The target was a YCII-related domain-containing protein from Sphingobacterium.

Target sequence: MGKVKNANLGKEIVEHGANNASVGESYDENLAKSLGADDYGMKNYFLVVLKTGENKTTDKEFINTGFRGHMDNMGKLVKDGKLVVAGPFGKNTDQFRGIFILQNLKDMEEAKAVVDTDPAVKAGLLGYSIYPWYGSAALPMYLPYSEKISKAKP

Starting nanobody, numbered sequentially along the chain: QVQLVESGGGLVQAGGTLKLSCAASGSIDDIYSMAWYRQAPGKQRELVASIFDFGYERYADSVKGRFTISKDNAENTLYLRMNSLKPEDTAVYYCKAHRIGVGGSLDYWGQGTQVTVSS

Co-folded model of the target and the binder:
């Protein structure tokens, strides 16, 4: 780092000088530990791609029951600290319906077990693929704010 | 752009039946869900029923068992069949289309149709 000189007291930062941790209070060790962040502020998740399932029923009650259960199950997984992100895809040619991002799971086997509890999956209305996904450990921090910006509950 | 035109409102006696229609035209391929909302004088606009492109239907508790939402995909028309109407159902009913995954506006509204239920 080059020296910074400025008669205007500009932003010339002398490579001087010791790093001053109090000036750079950007790193929060306690927060990083609480979120399970590695040295890069990251952690492992599972990304689930939900797809149109093989059950092509047109039975209205069956469909409504399955997707009511799907909505309820998402709420449960959020409450249990396992589901961080959920959202539908827009129209596409790959029959992709939405994504989940899951956390606090040991491995792929546990991730599959969690997704298999979804009533719409059990009913064959949805299928899925699951991928290990490396992302910011701060990702779940948006959750307290999401309720504050929603006029209607999910 | 999506255009929504409601029809079928009117004056009806309590206990009666009405069927509302909402014809959709324009860029309708990206519609994820359609819904009926209503607004009575002095009240907030509230969801009555919605239907999603994957077939899921949702109803407000106050209308469950009395109202049925449906969509005719060939005609691109949303319906609301209202049975056992009560004076409390008196409101302007609005059709809404919700799009996702595209640029531009996500929500489109019709101009509304008045439903008045006399006791």
């Amino acid at each position: 780092m080059g020296k910074v000189k400025n008669a205007n007291l500009g932003k010339e930062i002398v490579e001087h000088g010791a790093n001053n941790a109090s000036v750079g209070e950007s790193y929060d060790e306690n927060l990083a530990k609480s979120l399970g962040a590695d040295d890069y502020g990251m952690k492992n998740y599972f990304l689930v791609v939900l797809k149109t399932g093989e059950n092509k029923t047109t039975d209205k009650e069956f469909i409504n029951t399955g997707f009511r259960g799907h909505m309820d199950n998402m709420g449960k997984l959020v409450k249990d600290g396992k589901l961080v992100v959920a959202g539908p895809f827009g129209k596409n040619t790959d029959q992709f319906r939405g994504i989940f991002i899951l956390q606090n799971l040991k491995d792929m086997e546990e991730a599959k077990a969690v997704v298999d509890t979804d009533p719409a999956v059990k009913a064959g209305l949805l299928g899925y693929s699951i991928y290990p996904w490396y992302g910011s450990a701060a990702l779940p921090m948006y959750l307290p704010y999401s309720e504050k910006i929603s006029k209607a509950k999910p | 752009q999506v255009q929504l035109v409601e029809s079928g409102g009117g004056l009806v006696q309590a206990g009666g039946t009405l069927k509302l229609s909402c014809a959709a035209s324009g860029s309708i391929d990206d519609i994820y869900s359609m819904a009926w909302y209503r607004q009575a004088p002095g009240k907030q606009r509230e969801l009555v029923a919605s239907i999603f492109d994957f077939g899921y239907e949702r109803y407000a508790d106050s209308v469950k068992g009395r109202f049925t939402i449906s969509k005719d995909n060939a005609e691109n028309t949303l319906y609301l069949r209202m049975n056992s109407l009560k004076p409390e159902d008196t409101a302007v009913y609005y059709c809404k289309a919700h799009r996702i995954g595209v640029g531009g506006s996500l929500d489109y509204w019709g101009q509304g149709t008045q439903v008045t239920v006399s006791s």

Nothing was measured: all structures and outcomes came from a prediction model.

Trial 1 introduced Asp29→Leu, Gly55→Asp and Tyr56→Asp into the starting nanobody. Asp29 had grazed target Lys91, Gly55 had grazed Ile63 and Asn64, and Tyr56 had rested against Phe67, Arg68 and Met71. The variant was predicted to bind far more weakly than the template, the best design so far, which stayed in place. No reliable pose emerged. Putting a carboxylate on a largely nonpolar patch was a plausible cause, although the mutations could not be judged separately.

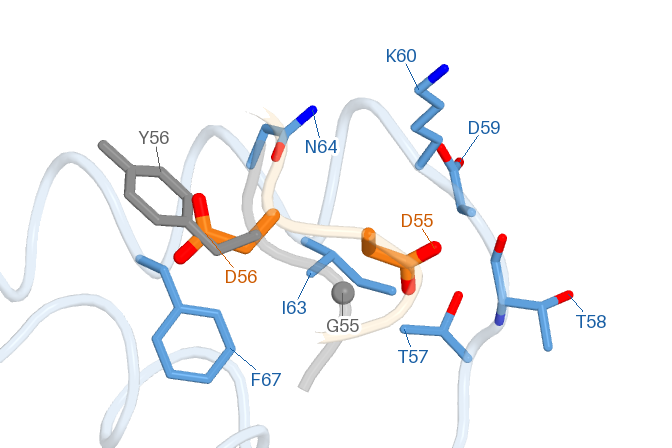
Tyr56→Asp and Gly55→Asp laid onto the template's pose near target Ile63, Asn64 and Phe67, with old side chains gray, new ones orange and target residues blue. Throughout, dashed lines are the polar contacts of just the one model drawn; some don't hold up in repeat predictions, and the text doesn't count them.

Trial 2 made Asp30→Tyr in CDR1, where the aspartate had brushed target Lys91. In the model, the variant associated far less readily and had no dependable pose. A negative charge near the lysine may have mattered, but so light a contact hardly explained the size of the effect.

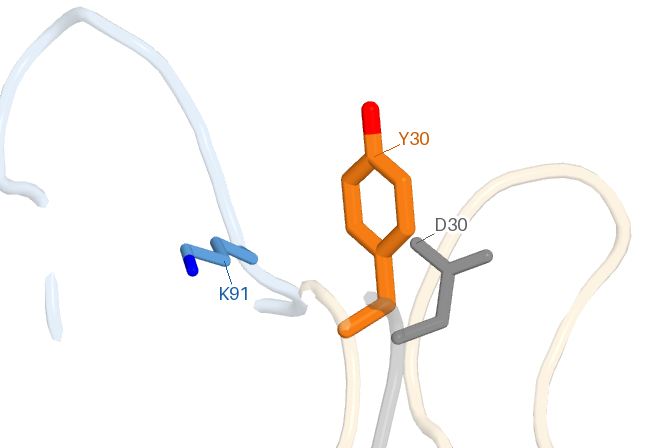
Asp30→Tyr beside target Lys91.

Trial 3 tested Gly55→Ala alone, at the edge of target Ile63 and Asn64. The mutation was predicted to make the binder less sticky. Alanine kept the same faint contacts, so the CDR2 loop may have needed a backbone conformation that glycine adopts more easily.

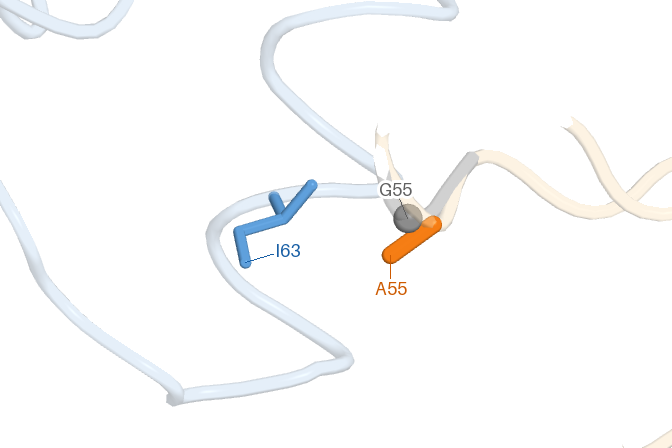
Gly55→Ala beside target Ile63.

Trial 4 combined Phe52→Tyr, Arg58→Ile and Leu106→Val, all at positions without lasting target contact. The variant underperformed the template in the prediction. Tyr52 formed a hydrogen bond to the backbone of target Pro154, while the other new residues stayed clear. These contacts did not account for the decline.

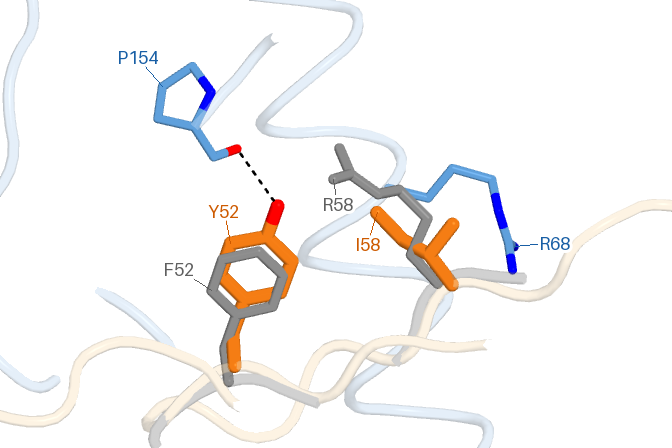
Arg58→Ile and Phe52→Tyr with target Arg68 and Pro154.

Trial 5 made Phe54→Arg, Gly55→Leu and Arg58→Tyr. Phe54 had lain against target Phe67 and Arg97, Gly55 had skimmed the helix at Ile63 and Asn64, and Arg58 had no regular partner. A large loss of affinity was predicted, and the binder could not be placed reliably. Trading an aromatic contact for a positive charge near Arg97 may have contributed, as may losing the glycine.

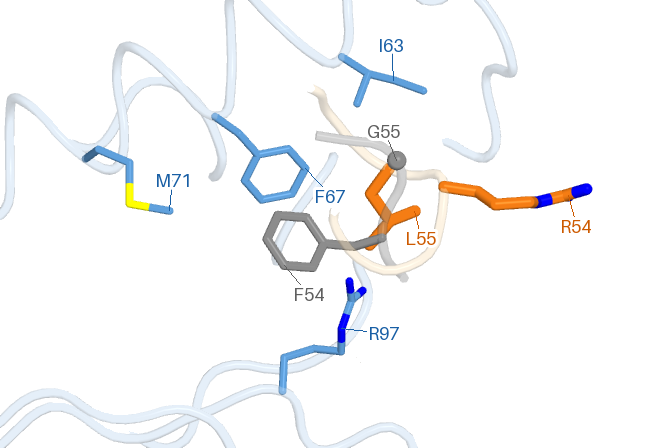
Phe54→Arg and Gly55→Leu laid onto the template's pose near target Ile63, Phe67, Met71 and Arg97.

Trial 6 introduced Glu57→Trp. The glutamate had contacted target Lys60 and Asn64, with a salt bridge to the former and a backbone hydrogen bond to the latter. The variant was predicted to bind more strongly and became the template. Trp57 kept the hydrogen bond and spread across Lys60, Glu61 and Asn64, while binder Phe54 left Arg97. Even polar side chains have nonpolar stems, and covering them with a broad ring was probably worth more than an exposed salt bridge.

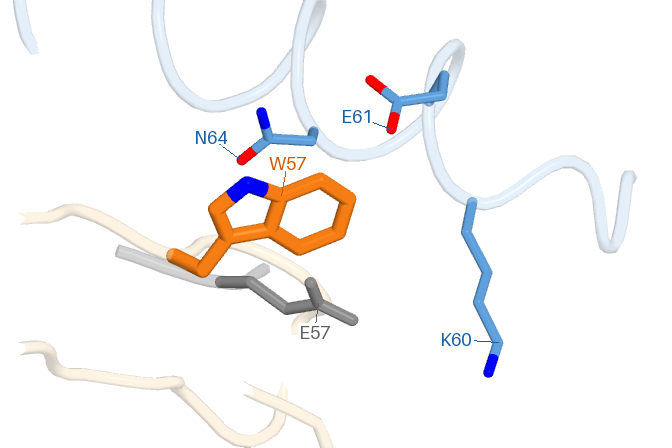
Glu57→Trp with target Lys60, Glu61 and Asn64.

Trial 7 combined Phe54→Glu, Trp57→Glu and Gly104→Pro. Phe54 had met target Phe67, Trp57 had covered Lys60, Glu61 and Asn64, and Gly104 had no lasting contact. The modelled variant associated far less readily and found no convincing pose. Replacing aromatic surface with charge was a likely cause, though proline could also have distorted CDR3.

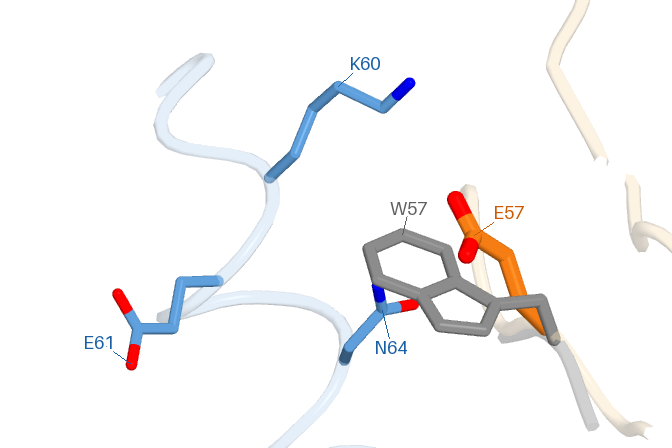
Trp57→Glu with target Lys60, Glu61 and Asn64.

Trial 8 made Phe52→Tyr, His98→Phe and Ser105→Gly. In this template Phe52 leaned on target Pro154, while the other two had no regular partner. The binder was predicted to be stickier, and all three mutations were carried forward. Tyr52 hydrogen-bonded to the Pro154 backbone, Phe98 settled against that proline, and binder Asp30 closed on Lys91; Gly105 stayed clear. Aromatic rings pair well with proline, which may have helped. Tyr52 had made the same bond in trial 4, so that bond alone did not ensure a gain.

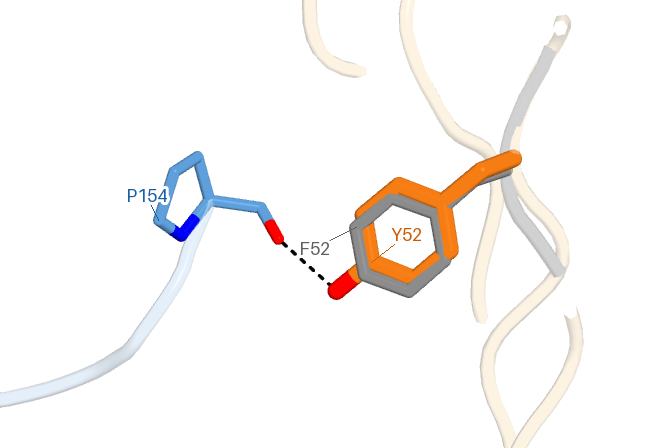
Phe52→Tyr beside target Pro154.

Trial 9 paired Asp29→Leu, near target Lys91, with Trp57→Val, over Lys60, Glu61 and Asn64. The variant was predicted to fall far short of the template, and its pose was unresolved. Valine was probably too small to cover the helix surface, although Asp29→Leu had also featured in trial 1 and may have shared the blame.

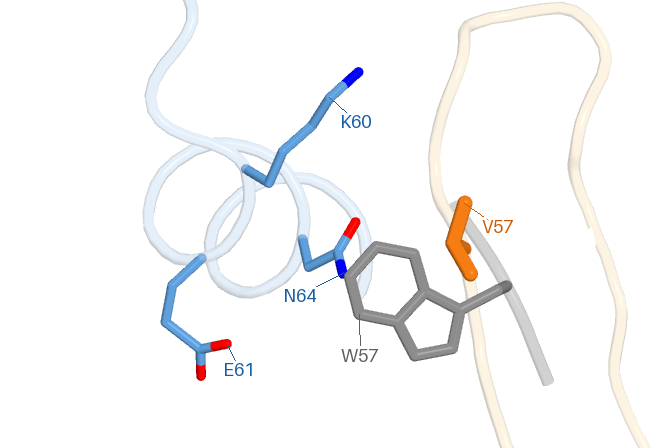
Trp57→Val with target Lys60, Glu61 and Asn64.

Trial 10 introduced Ile31→Phe and Arg99→Glu, neither at a position in regular contact with the target. A gain of affinity was predicted, and this variant became the template. The new side chains also stayed off the target, but binder Asp30 formed a salt bridge with Lys91 and binder Tyr32 reached Pro154. The benefit seemed indirect, perhaps arising from loop shape or a more negative charge facing a lysine-bearing surface.

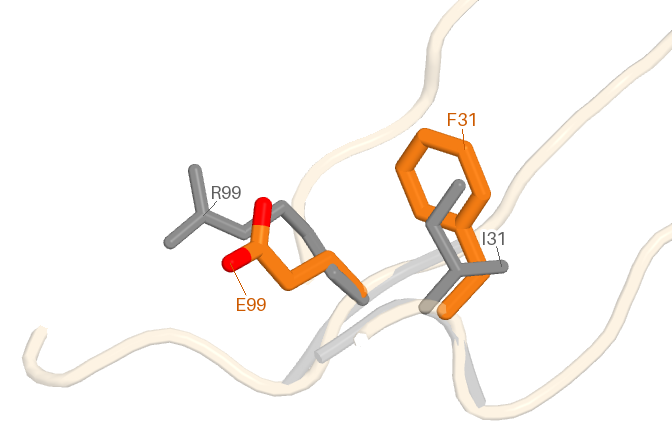
Ile31→Phe and Arg99→Glu, with no target residue close enough to be drawn.

Trial 11 tested Trp57→Glu alone, removing the ring from target Lys60, Glu61 and Asn64. The variant was predicted to bind more weakly. The Lys60 salt bridge returned, the backbone hydrogen bond persisted, and binder Phe54 gained Met71 and Arg97. However, the packing at position 57 disappeared, and binder Tyr32 and Arg58 left Pro154 and Lys153, respectively. As in trial 6, coverage appeared to outweigh charge pairing.

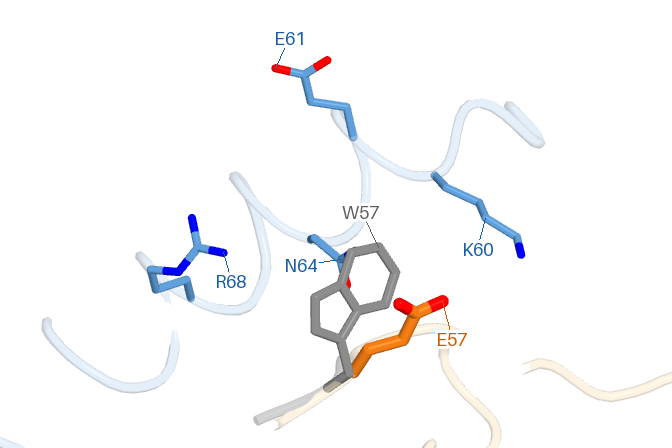
Trp57→Glu with target Lys60, Glu61, Asn64 and Arg68.

Trial 12 made Gly104→Ser at a CDR3 position with no lasting target contact. The variant was predicted to associate about as readily as the template, which was retained. Serine found no partner either. Binder Arg58 moved away from target Lys153, suggesting that this meeting of like charges had offered little net benefit.

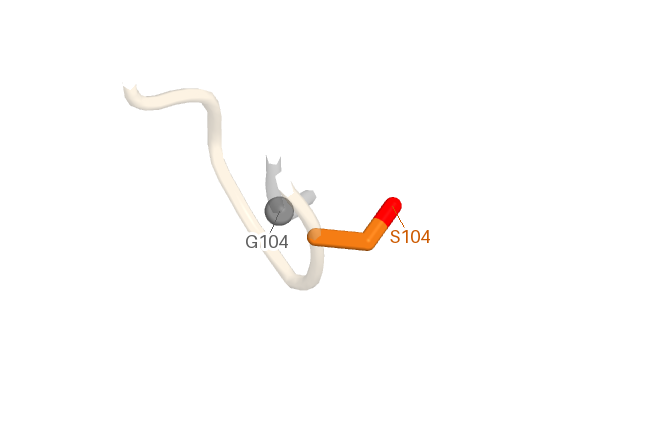
Gly104→Ser, with no target residue close enough to be drawn.

Trial 13 introduced Phe98→Met, where the ring had rested on target Pro154. The modelled binder was about as sticky as before, and Phe98 was kept. Methionine preserved the contact, implying that nonpolar bulk served here without needing to be aromatic.

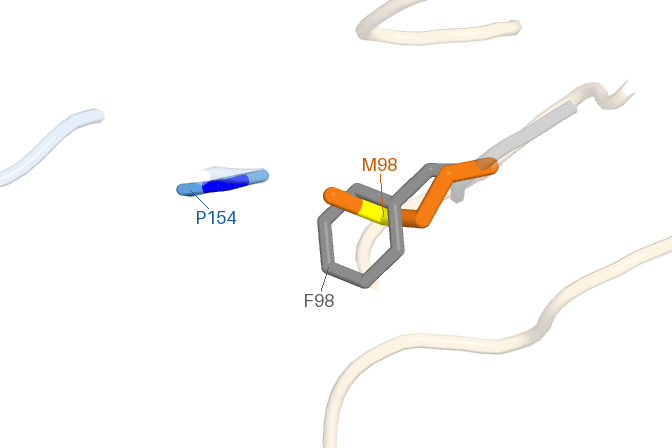
Phe98→Met beside target Pro154.

Trial 14 made Tyr56→Gln, replacing the ring that lay against target Phe67, Arg68 and Met71. The variant underperformed the template by a wide predicted margin. Glutamine only skimmed those residues and Asn64, and binder Arg58 lost its packing with Lys153. A new backbone hydrogen bond between binder Trp57 and Arg68 did not compensate. This single mutation suggested that the patch needed a large, mostly nonpolar side chain.

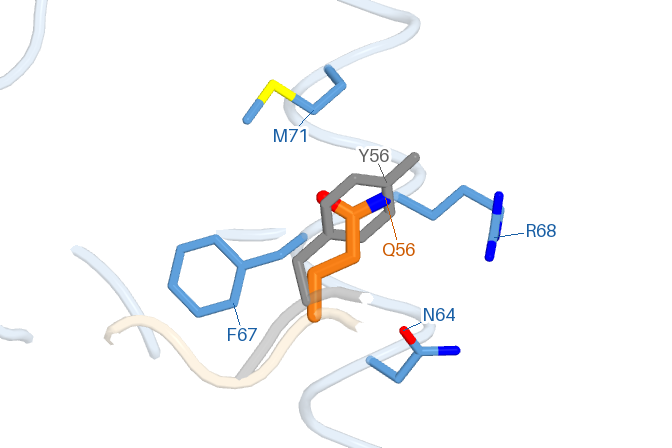
Tyr56→Gln with target Asn64, Phe67, Arg68 and Met71.

Trial 15 paired Ser33→Tyr with Trp57→Thr. Ser33 had brushed target Pro154, and Trp57 had spanned Lys60, Glu61 and Asn64. A large loss of affinity was predicted. Thr57 added a hydrogen bond to Asn64 but gave up the ring's packing. Tyr33 met Pro154, while binder Tyr32 and Phe98 lost it. Binder Phe54 gained Arg97 and Tyr56 gained Asn64, but Arg58 slipped off Lys153. Both crowding at the proline and poorer coverage of the helix may have contributed.

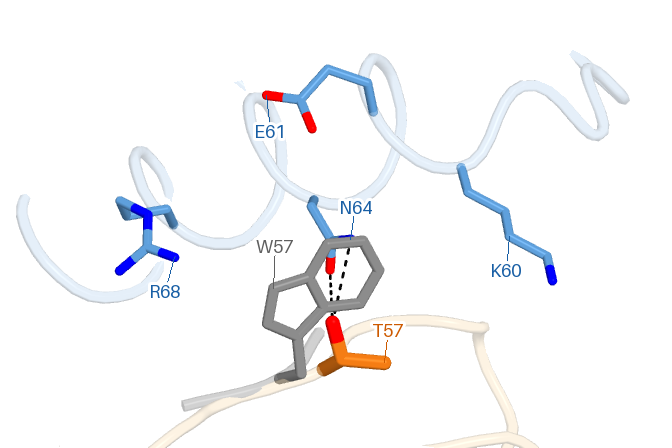
Trp57→Thr with target Lys60, Glu61, Asn64 and Arg68.

Trial 16 combined Tyr32→Val, Gly55→Val and Trp57→Thr. Tyr32 had contacted target Pro88 and Pro154, while Gly55 had grazed the helix that Trp57 covered. The variant was predicted to bind far more weakly and yielded no trustworthy pose. Losing two rings and the glycine together offered several explanations that could not be separated.

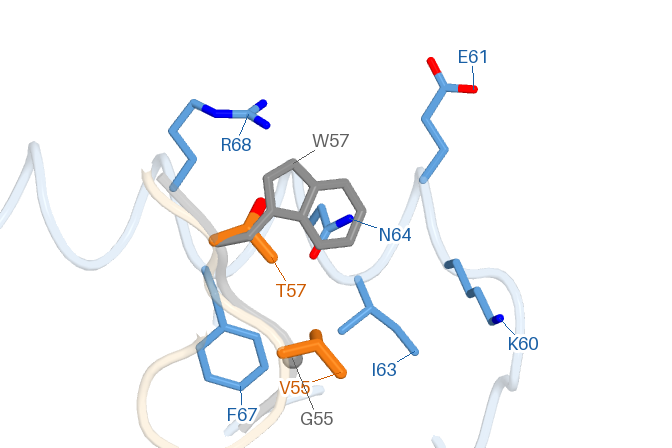
Trp57→Thr and Gly55→Val along target Lys60, Glu61, Ile63 and Asn64.

Trial 17 made Tyr56→Val, Arg58→Lys and Ile100→Thr. Tyr56 had lain on target Phe67, Arg68 and Met71, Arg58 against Lys153, and Ile100 on Pro88 and Gly90. In the model, the variant associated far less readily, with no settled pose. Given trial 14, losing Tyr56 may have sufficed, and the more polar threonine could have added to the cost.

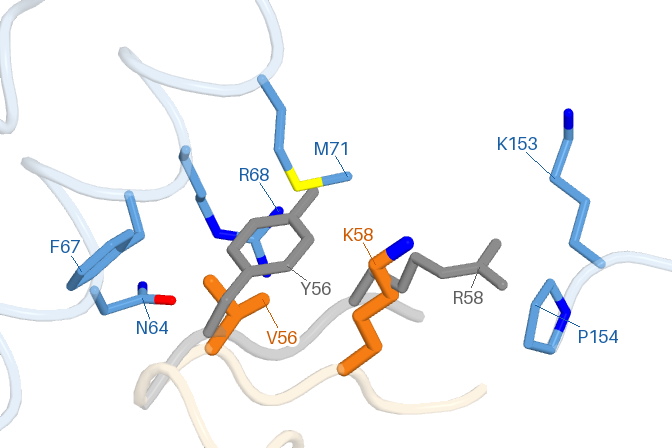
Tyr56→Val and Arg58→Lys with target Phe67, Arg68, Met71 and Lys153.

Trial 18 paired Ser33→Arg with Tyr52→Lys. Ser33 had grazed target Pro154, and Tyr52 had hydrogen-bonded to its backbone. The binder was predicted to be far less sticky. Arg33 and Lys52 kept those same interactions, but binder Tyr32 and Phe98 lost the proline, and Arg58 no longer held its charge near Lys153. Added positive charge near that lysine may have disturbed the packing.

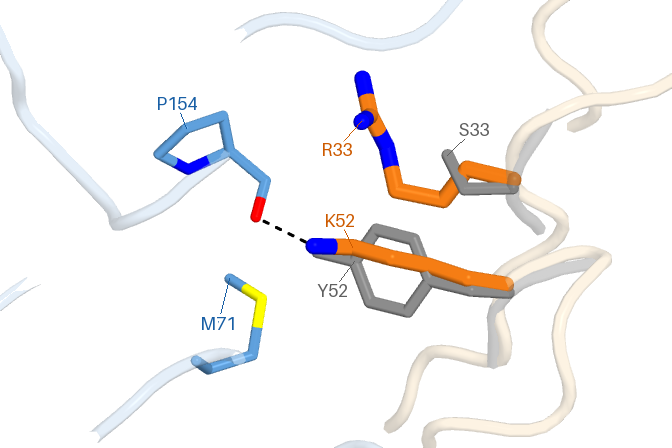
Tyr52→Lys and Ser33→Arg with target Met71 and Pro154.

The best design was the template from trial 10, carrying Ile31→Phe, Phe52→Tyr, Glu57→Trp, His98→Phe, Arg99→Glu and Ser105→Gly. It was predicted to bind far better than the starting nanobody, with moderate confidence in the interface.

Final sequence: QVQLVESGGGLVQAGGTLKLSCAASGSIDDFYSMAWYRQAPGKQRELVASIYDFGYWRYADSVKGRFTISKDNAENTLYLRMNSLKPEDTAVYYCKAFEIGVGGGLDYWGQGTQVTVSS

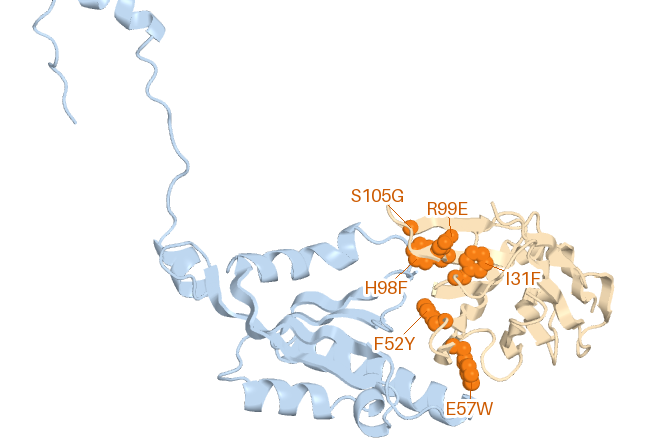
The whole final complex, with the target pale blue, the binder pale orange and side chains that differ from the start as orange spheres.

Against this target, the predictions favored broad aromatic coverage of the helix by CDR2. Single mutations supported binder Tyr56 on target Phe67, Arg68 and Met71, binder Trp57 across Lys60, Glu61 and Asn64, and glycine at binder position 55. Binder Phe54 also met Phe67, though it was never tested alone.

Beyond the helix, the favored design placed binder Tyr32 and Ile100 on target Pro88, and Tyr32 and Phe98 on Pro154, with methionine an equal substitute at 98. Binder Tyr52 supplied a hydrogen bond to that proline's backbone, and Asp30 a negative charge for target Lys91. The predictions disfavored smaller or charged replacements for the CDR2 rings, any side chain tried at 55, and tyrosine at 30. Less certainly, they argued against bulk at 33 and added positive charge near target Lys153.